A proline in a loop near the target's N terminus is the landmark of this site: the starting binder gathers leucine, methionine and phenylalanine side chains around its ring. The target is a methyltransferase domain-containing protein from Actinomycetes, and the binder is a 63-residue minibinder with three helices.

Target sequence: MTEVFDAVYRGESPFGKRPPWDIGTPQPAFVALEEAGRITGAVLDAGCGTGEDALHLAGKGYAVTGLDLSPTAIALARDKAGERGLDAVFEVADALELTGYEGRFDTVLDSGLAHTFEAGRLRVYAAALHRVCRPGAVAHILSISDQGAARMQARLAEAIEEIPAQLPDDDAAAPGLERSSGHLRSGFADGWTVESLTETRMRGIVPATSELLDLHAWLGSFRRD

Starting binder: MKMTKKERKLYRNFLNDLALGDFESPDMRFDDKQVEILKKALTDTSKDTGYAMSPDFVDHFRV

Nothing here is measured: the structures are computer models, and the effects on binding are predicted from them. Each variant makes one swap in the baseline, meaning the best design so far.

## Variant 1: N13D

N13D is predicted to be harmless. In binder helix 1, Asn13 only grazes the target's Gln153, while the aspartate rests against target Ala174. Next door, binder Arg12 loses its salt bridge to target Glu161. The gain and loss may offset each other, and the starting design remains the baseline.

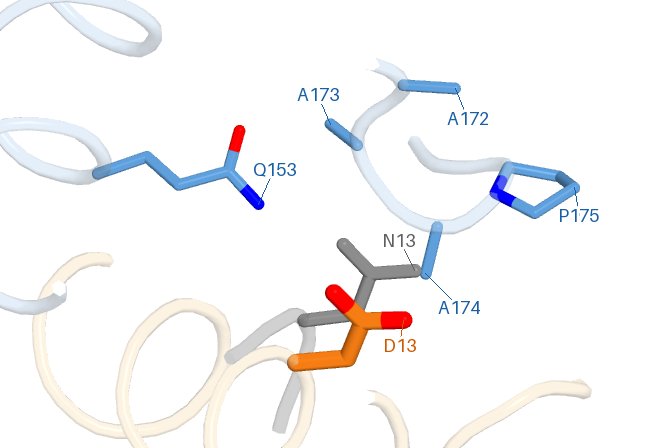
N13D, with the old side chain in gray, the new one in orange and target residues, including Gln153 and Ala174, in blue. Only one of the repeated predictions is pictured each time, with dashes for its possible hydrogen bonds; a bond that most other predictions lack is treated as absent in the text.

## Variant 2: D48R

The prediction for D48R, in helix 2, is that it helps. Binder Asp48 has no steady partner on the target, whereas arginine hydrogen-bonds to the backbone of target Ile160. That target loop continues with Glu161 and Glu162, so a long, positive side chain plausibly suits it better than a short, negative one. The variant comes out ahead despite losses elsewhere, including the salt bridge from binder Arg12 to target Glu161. Arg48 joins the baseline.

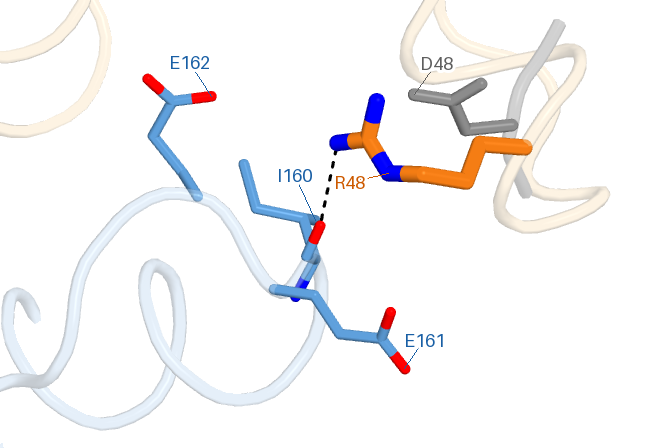
D48R beside target Ile160, Glu161 and Glu162.

## Variant 3: L20F

L20F comes out as harmless in the prediction. Leu20, in binder helix 1, lies against target Ala149, and phenylalanine keeps that contact while reaching target Ile144, Met152 and Leu215. There appears to be room for a ring, but the wider contact brings no clear advantage, so the baseline keeps leucine.

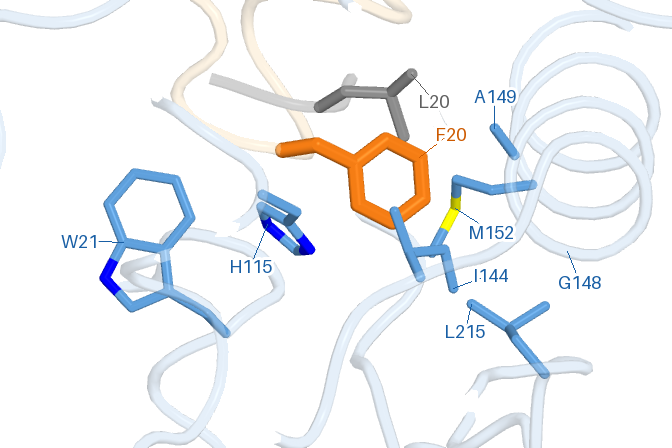
L20F among target residues including Ile144, Ala149, Met152 and Leu215.

## Variant 4: F23P

F23P, in the loop after helix 1, is predicted to be harmful. Binder Phe23 nestles among the target's Val4, Phe5, Val8 and Trp21, of which proline retains only Val4 and Phe5. The neighboring salt bridges also disappear: binder Asp22 to target Arg179, and binder Glu24 to target Arg121. Proline covers less of this hydrophobic patch, and its constrained backbone may also reshape the loop. Phe23 stays.

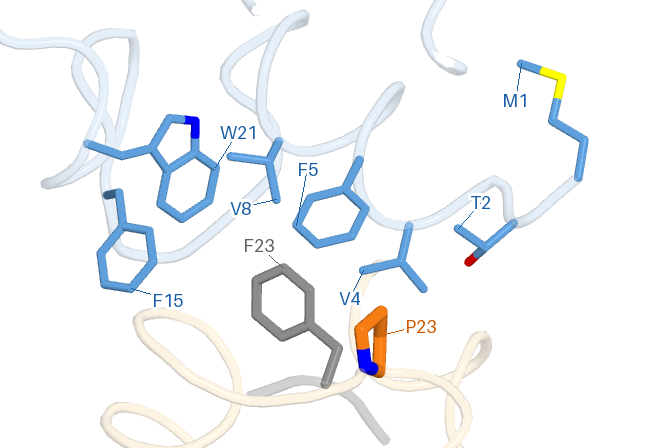
F23P with the target's Val4, Phe5, Val8 and Trp21 nearby.

## Variant 5: F61I

A harmful effect is predicted for F61I, in helix 3. Both side chains touch target Val4, but with isoleucine in place, binder His60 loses its own contact with that valine. A flat ring may support this end of the interface better than a smaller, β-branched side chain does. The swap is dropped.

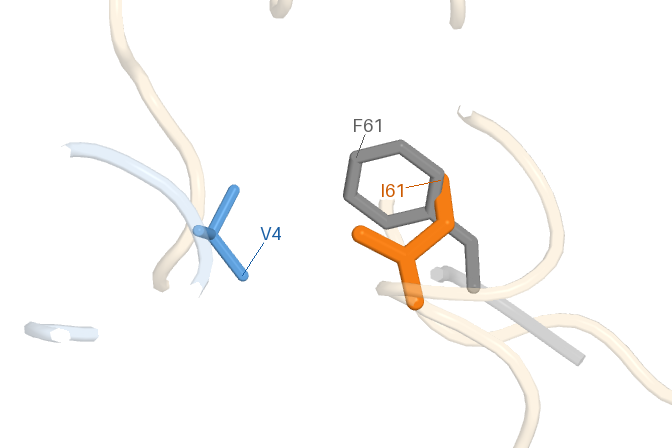
F61I next to target Val4.

## Variant 6: L20R

L20R is expected to be harmful to binding. Arginine preserves leucine's contact with target Ala149, but also runs up against target Arg179, bringing positive charges together. Since the bulky, neutral phenylalanine is tolerated here, repulsion is a likelier explanation than size. Leu20 remains in the baseline.

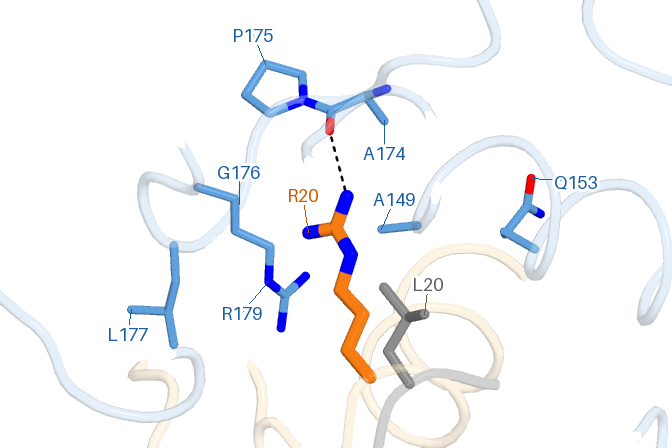
L20R and its target surroundings, including Ala149 and Arg179.

## Variant 7: A52W

The models rate A52W as harmless. In the loop between binder helices 2 and 3, alanine and tryptophan alike only brush target Pro14. Binder Tyr51 and Ser54 gain hydrogen bonds to the target backbone at Pro14 and Ser13, respectively, but the large new ring apparently finds little to bury itself against. The baseline is unchanged.

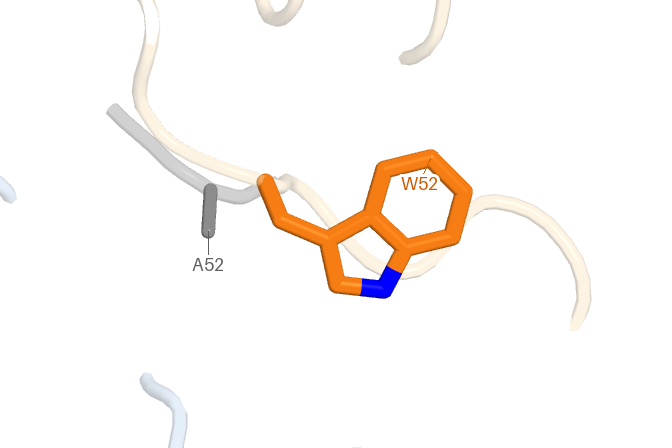
A52W, with no target residue close enough to be drawn.

## Variant 8: Y51W

Y51W is predicted to be harmless, with no real gain. Binder Tyr51, in the same loop, leans on target Ala208. Tryptophan extends to target Pro14, Phe15, Leu156, Ile160 and Pro207 as well, and hydrogen-bonds to the Pro207 backbone. Binder Tyr11 does lose touch with target Glu162, but the contacts don't really explain why so much added packing achieves so little. Tyr51 is kept.

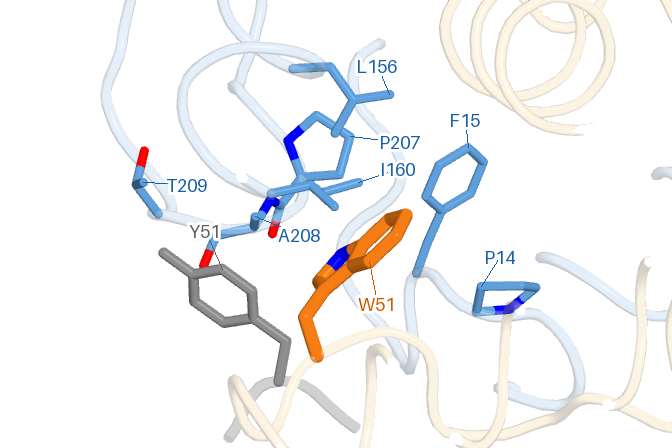
Y51W with target Pro14, Phe15, Leu156, Ile160, Pro207 and Ala208.

## Variant 9: R48F

For R48F, the predicted effect is harmful. Phenylalanine lies against target Ile160 and Glu162, but its side chain cannot replace arginine's hydrogen bond to the Ile160 backbone. Binder Tyr11, Arg12 and Tyr51 also lose packing contacts. With both aspartate and phenylalanine ranking below arginine, this position seems to favor a positive hydrogen-bond donor over bulk alone. Arg48 stays.

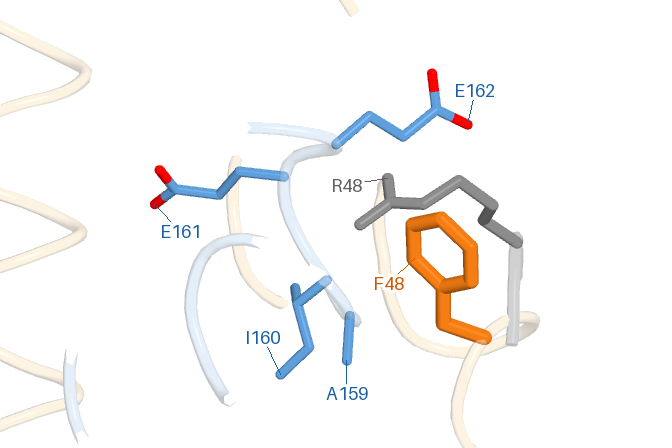
R48F near target Ile160, Glu161 and Glu162, with the old binder laid onto the new pose.

## Variant 10: M53V

M53V is computed to be harmful. Met53, in the loop before binder helix 3, is one of the side chains cradling target Pro14, and valine scarcely reaches that ring. Both are hydrophobic, so the difference probably lies in methionine's length and flexibility. The baseline holds on to Met53.

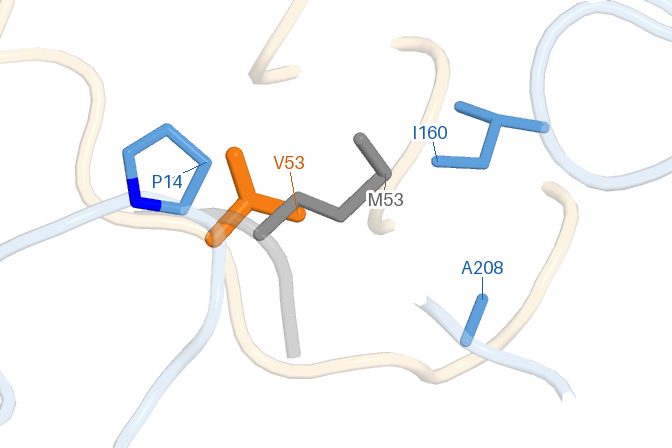
M53V with target Pro14, Ile160 and Ala208.

## Variant 11: Y11K

In helix 1, Y11K is predicted to be harmless. Binder Tyr11 rests on target Glu162, while lysine lies along target Glu161 instead. A positive charge looks attractive beside these glutamates, but the lysine forms no salt bridge in the model, which may be why little changes. The swap is not carried forward.

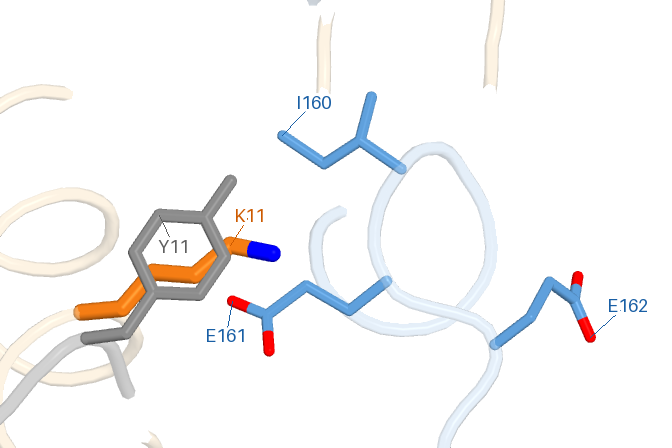
Y11K alongside target Ile160, Glu161 and Glu162.

## Variant 12: A19I

A19I is predicted to be helpful. In the baseline, Ala19 of binder helix 1 makes only glancing contact with target Pro20 and Leu156. Isoleucine settles against both, and also meets target Phe15, Met152, Gln153 and Pro207. The likely reading is that alanine leaves a mostly hydrophobic pocket underfilled, and the larger side chain takes up the space. Ile19 becomes part of the baseline alongside Arg48.

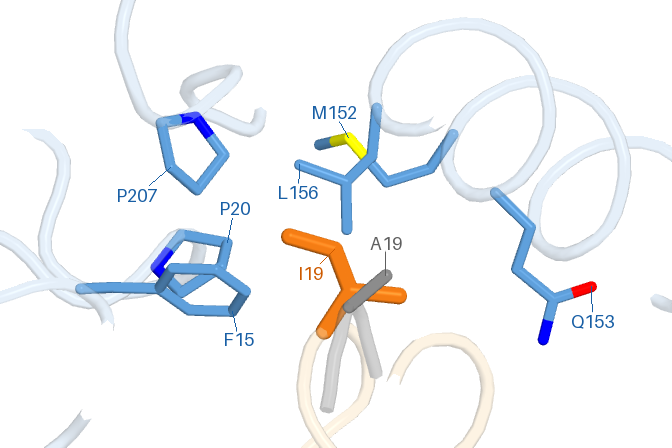
A19I amid target Phe15, Pro20, Met152, Gln153, Leu156 and Pro207.

## Variant 13: N13M

The computed verdict on N13M is harmless. In the current baseline, binder Asn13 hydrogen-bonds to the backbone of target Ala174, while methionine merely skims that residue. Neither aspartate nor methionine moves the result appreciably, suggesting that this position contributes little. Asn13 is retained.

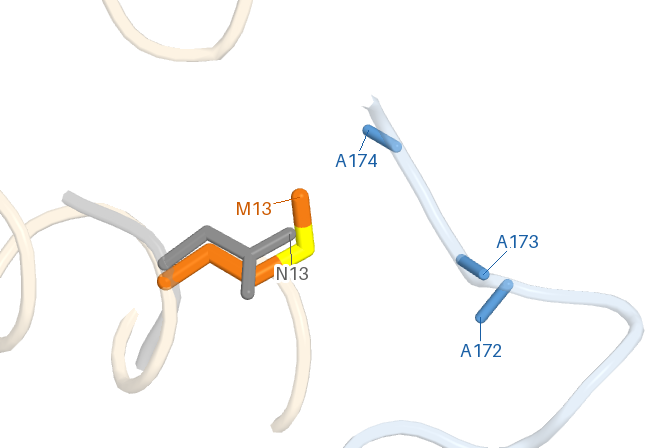
N13M near target Ala172, Ala173 and Ala174.

## Variant 14: L15W

The models predict L15W, in helix 1, to be helpful. Binder Leu15 contacts target Ile160, whereas tryptophan spans target Pro14, Phe15, Leu156, Ile160, Ile163 and Pro207. Its broad ring plausibly ties together hydrophobic surfaces from distant parts of the target chain.

The surroundings shift too. Binder Arg8, Lys9 and Arg12 pick up contacts with target Pro164, Leu167 and Ile163, respectively. Meanwhile binder Thr45 and Thr49 let go of target Ile160, and binder Arg48 loses its hydrogen bond there. Trp15 is carried forward.

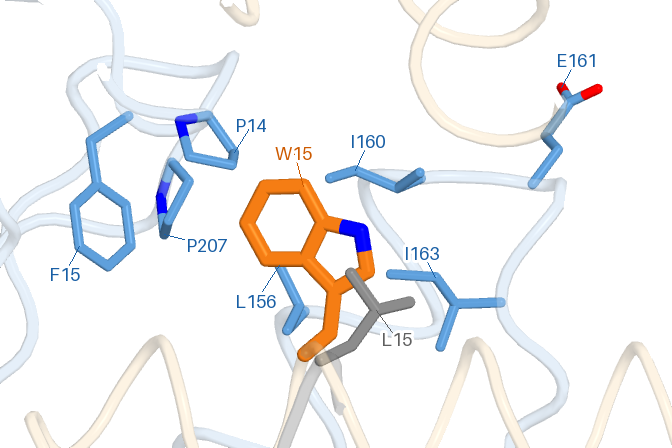
L15W with target Pro14, Phe15, Leu156, Ile160, Ile163 and Pro207.

## Variant 15: F23N

F23N is predicted to be harmful. Binder Phe23 now touches the target's Met1, Val4, Phe5 and Val8, and the small, polar asparagine keeps only Val4. Proline and asparagine both shrink this contact and both fare worse, which points to lost hydrophobic coverage as the shared cause. Phe23 stays.

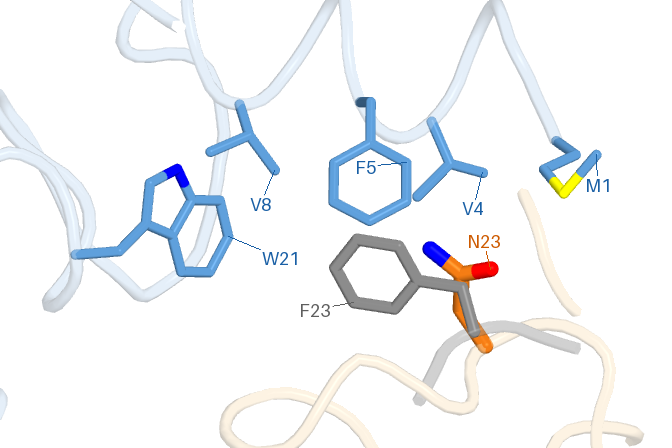
F23N beside target Met1, Val4, Phe5, Val8 and Trp21.

## The resulting design

The best design combines D48R, A19I and L15W. It is predicted to bind far better than the start, and its interface is modelled with confidence.

Final binder: MKMTKKERKLYRNFWNDLILGDFESPDMRFDDKQVEILKKALTDTSKRTGYAMSPDFVDHFRV

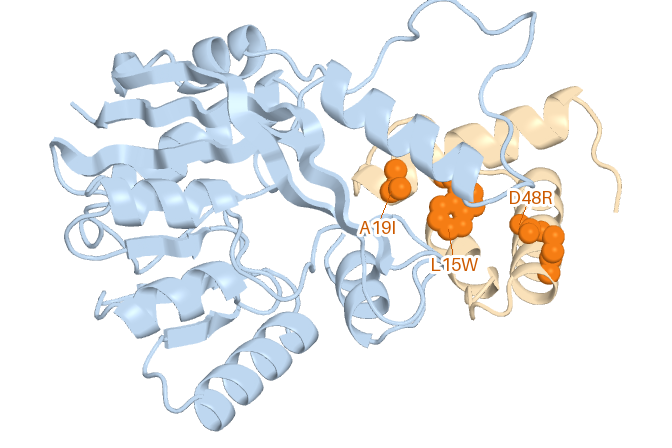
The whole final complex, with the target in pale blue, the binder in pale orange and the side chains changed by D48R, A19I and L15W as orange spheres.

## What this target wants

The predictions favor a well-filled hydrophobic center on binder helix 1: a broad aromatic at position 15 and a substantial aliphatic side chain at 19, both reaching target Leu156 and Pro207. Binder Leu18, Leu42, Met53 and Phe57 surround target Pro14. Of these, only position 53 is varied, and it prefers methionine's reach. Against the target's N-terminal helix, around Val4, phenylalanine is favored at binder positions 23 and 61.

Around that center, the models favor complementary charge. Arginine suits binder position 48, where it forms salt bridges with target Glu161 and Glu162 in the final design. Binder Asp22 and Glu24 pair with target Arg179 and Arg121, though no swap tests them directly.

The predictions argue against smaller side chains at binder positions 23, 53 and 61, aspartate or phenylalanine at 48, and a positive charge at 20 beside target Arg179. The swaps tried at binder positions 11, 13 and 52 make little difference, and bigger side chains with aromatic rings at 20 and 51 touch more of the target without improving predicted binding.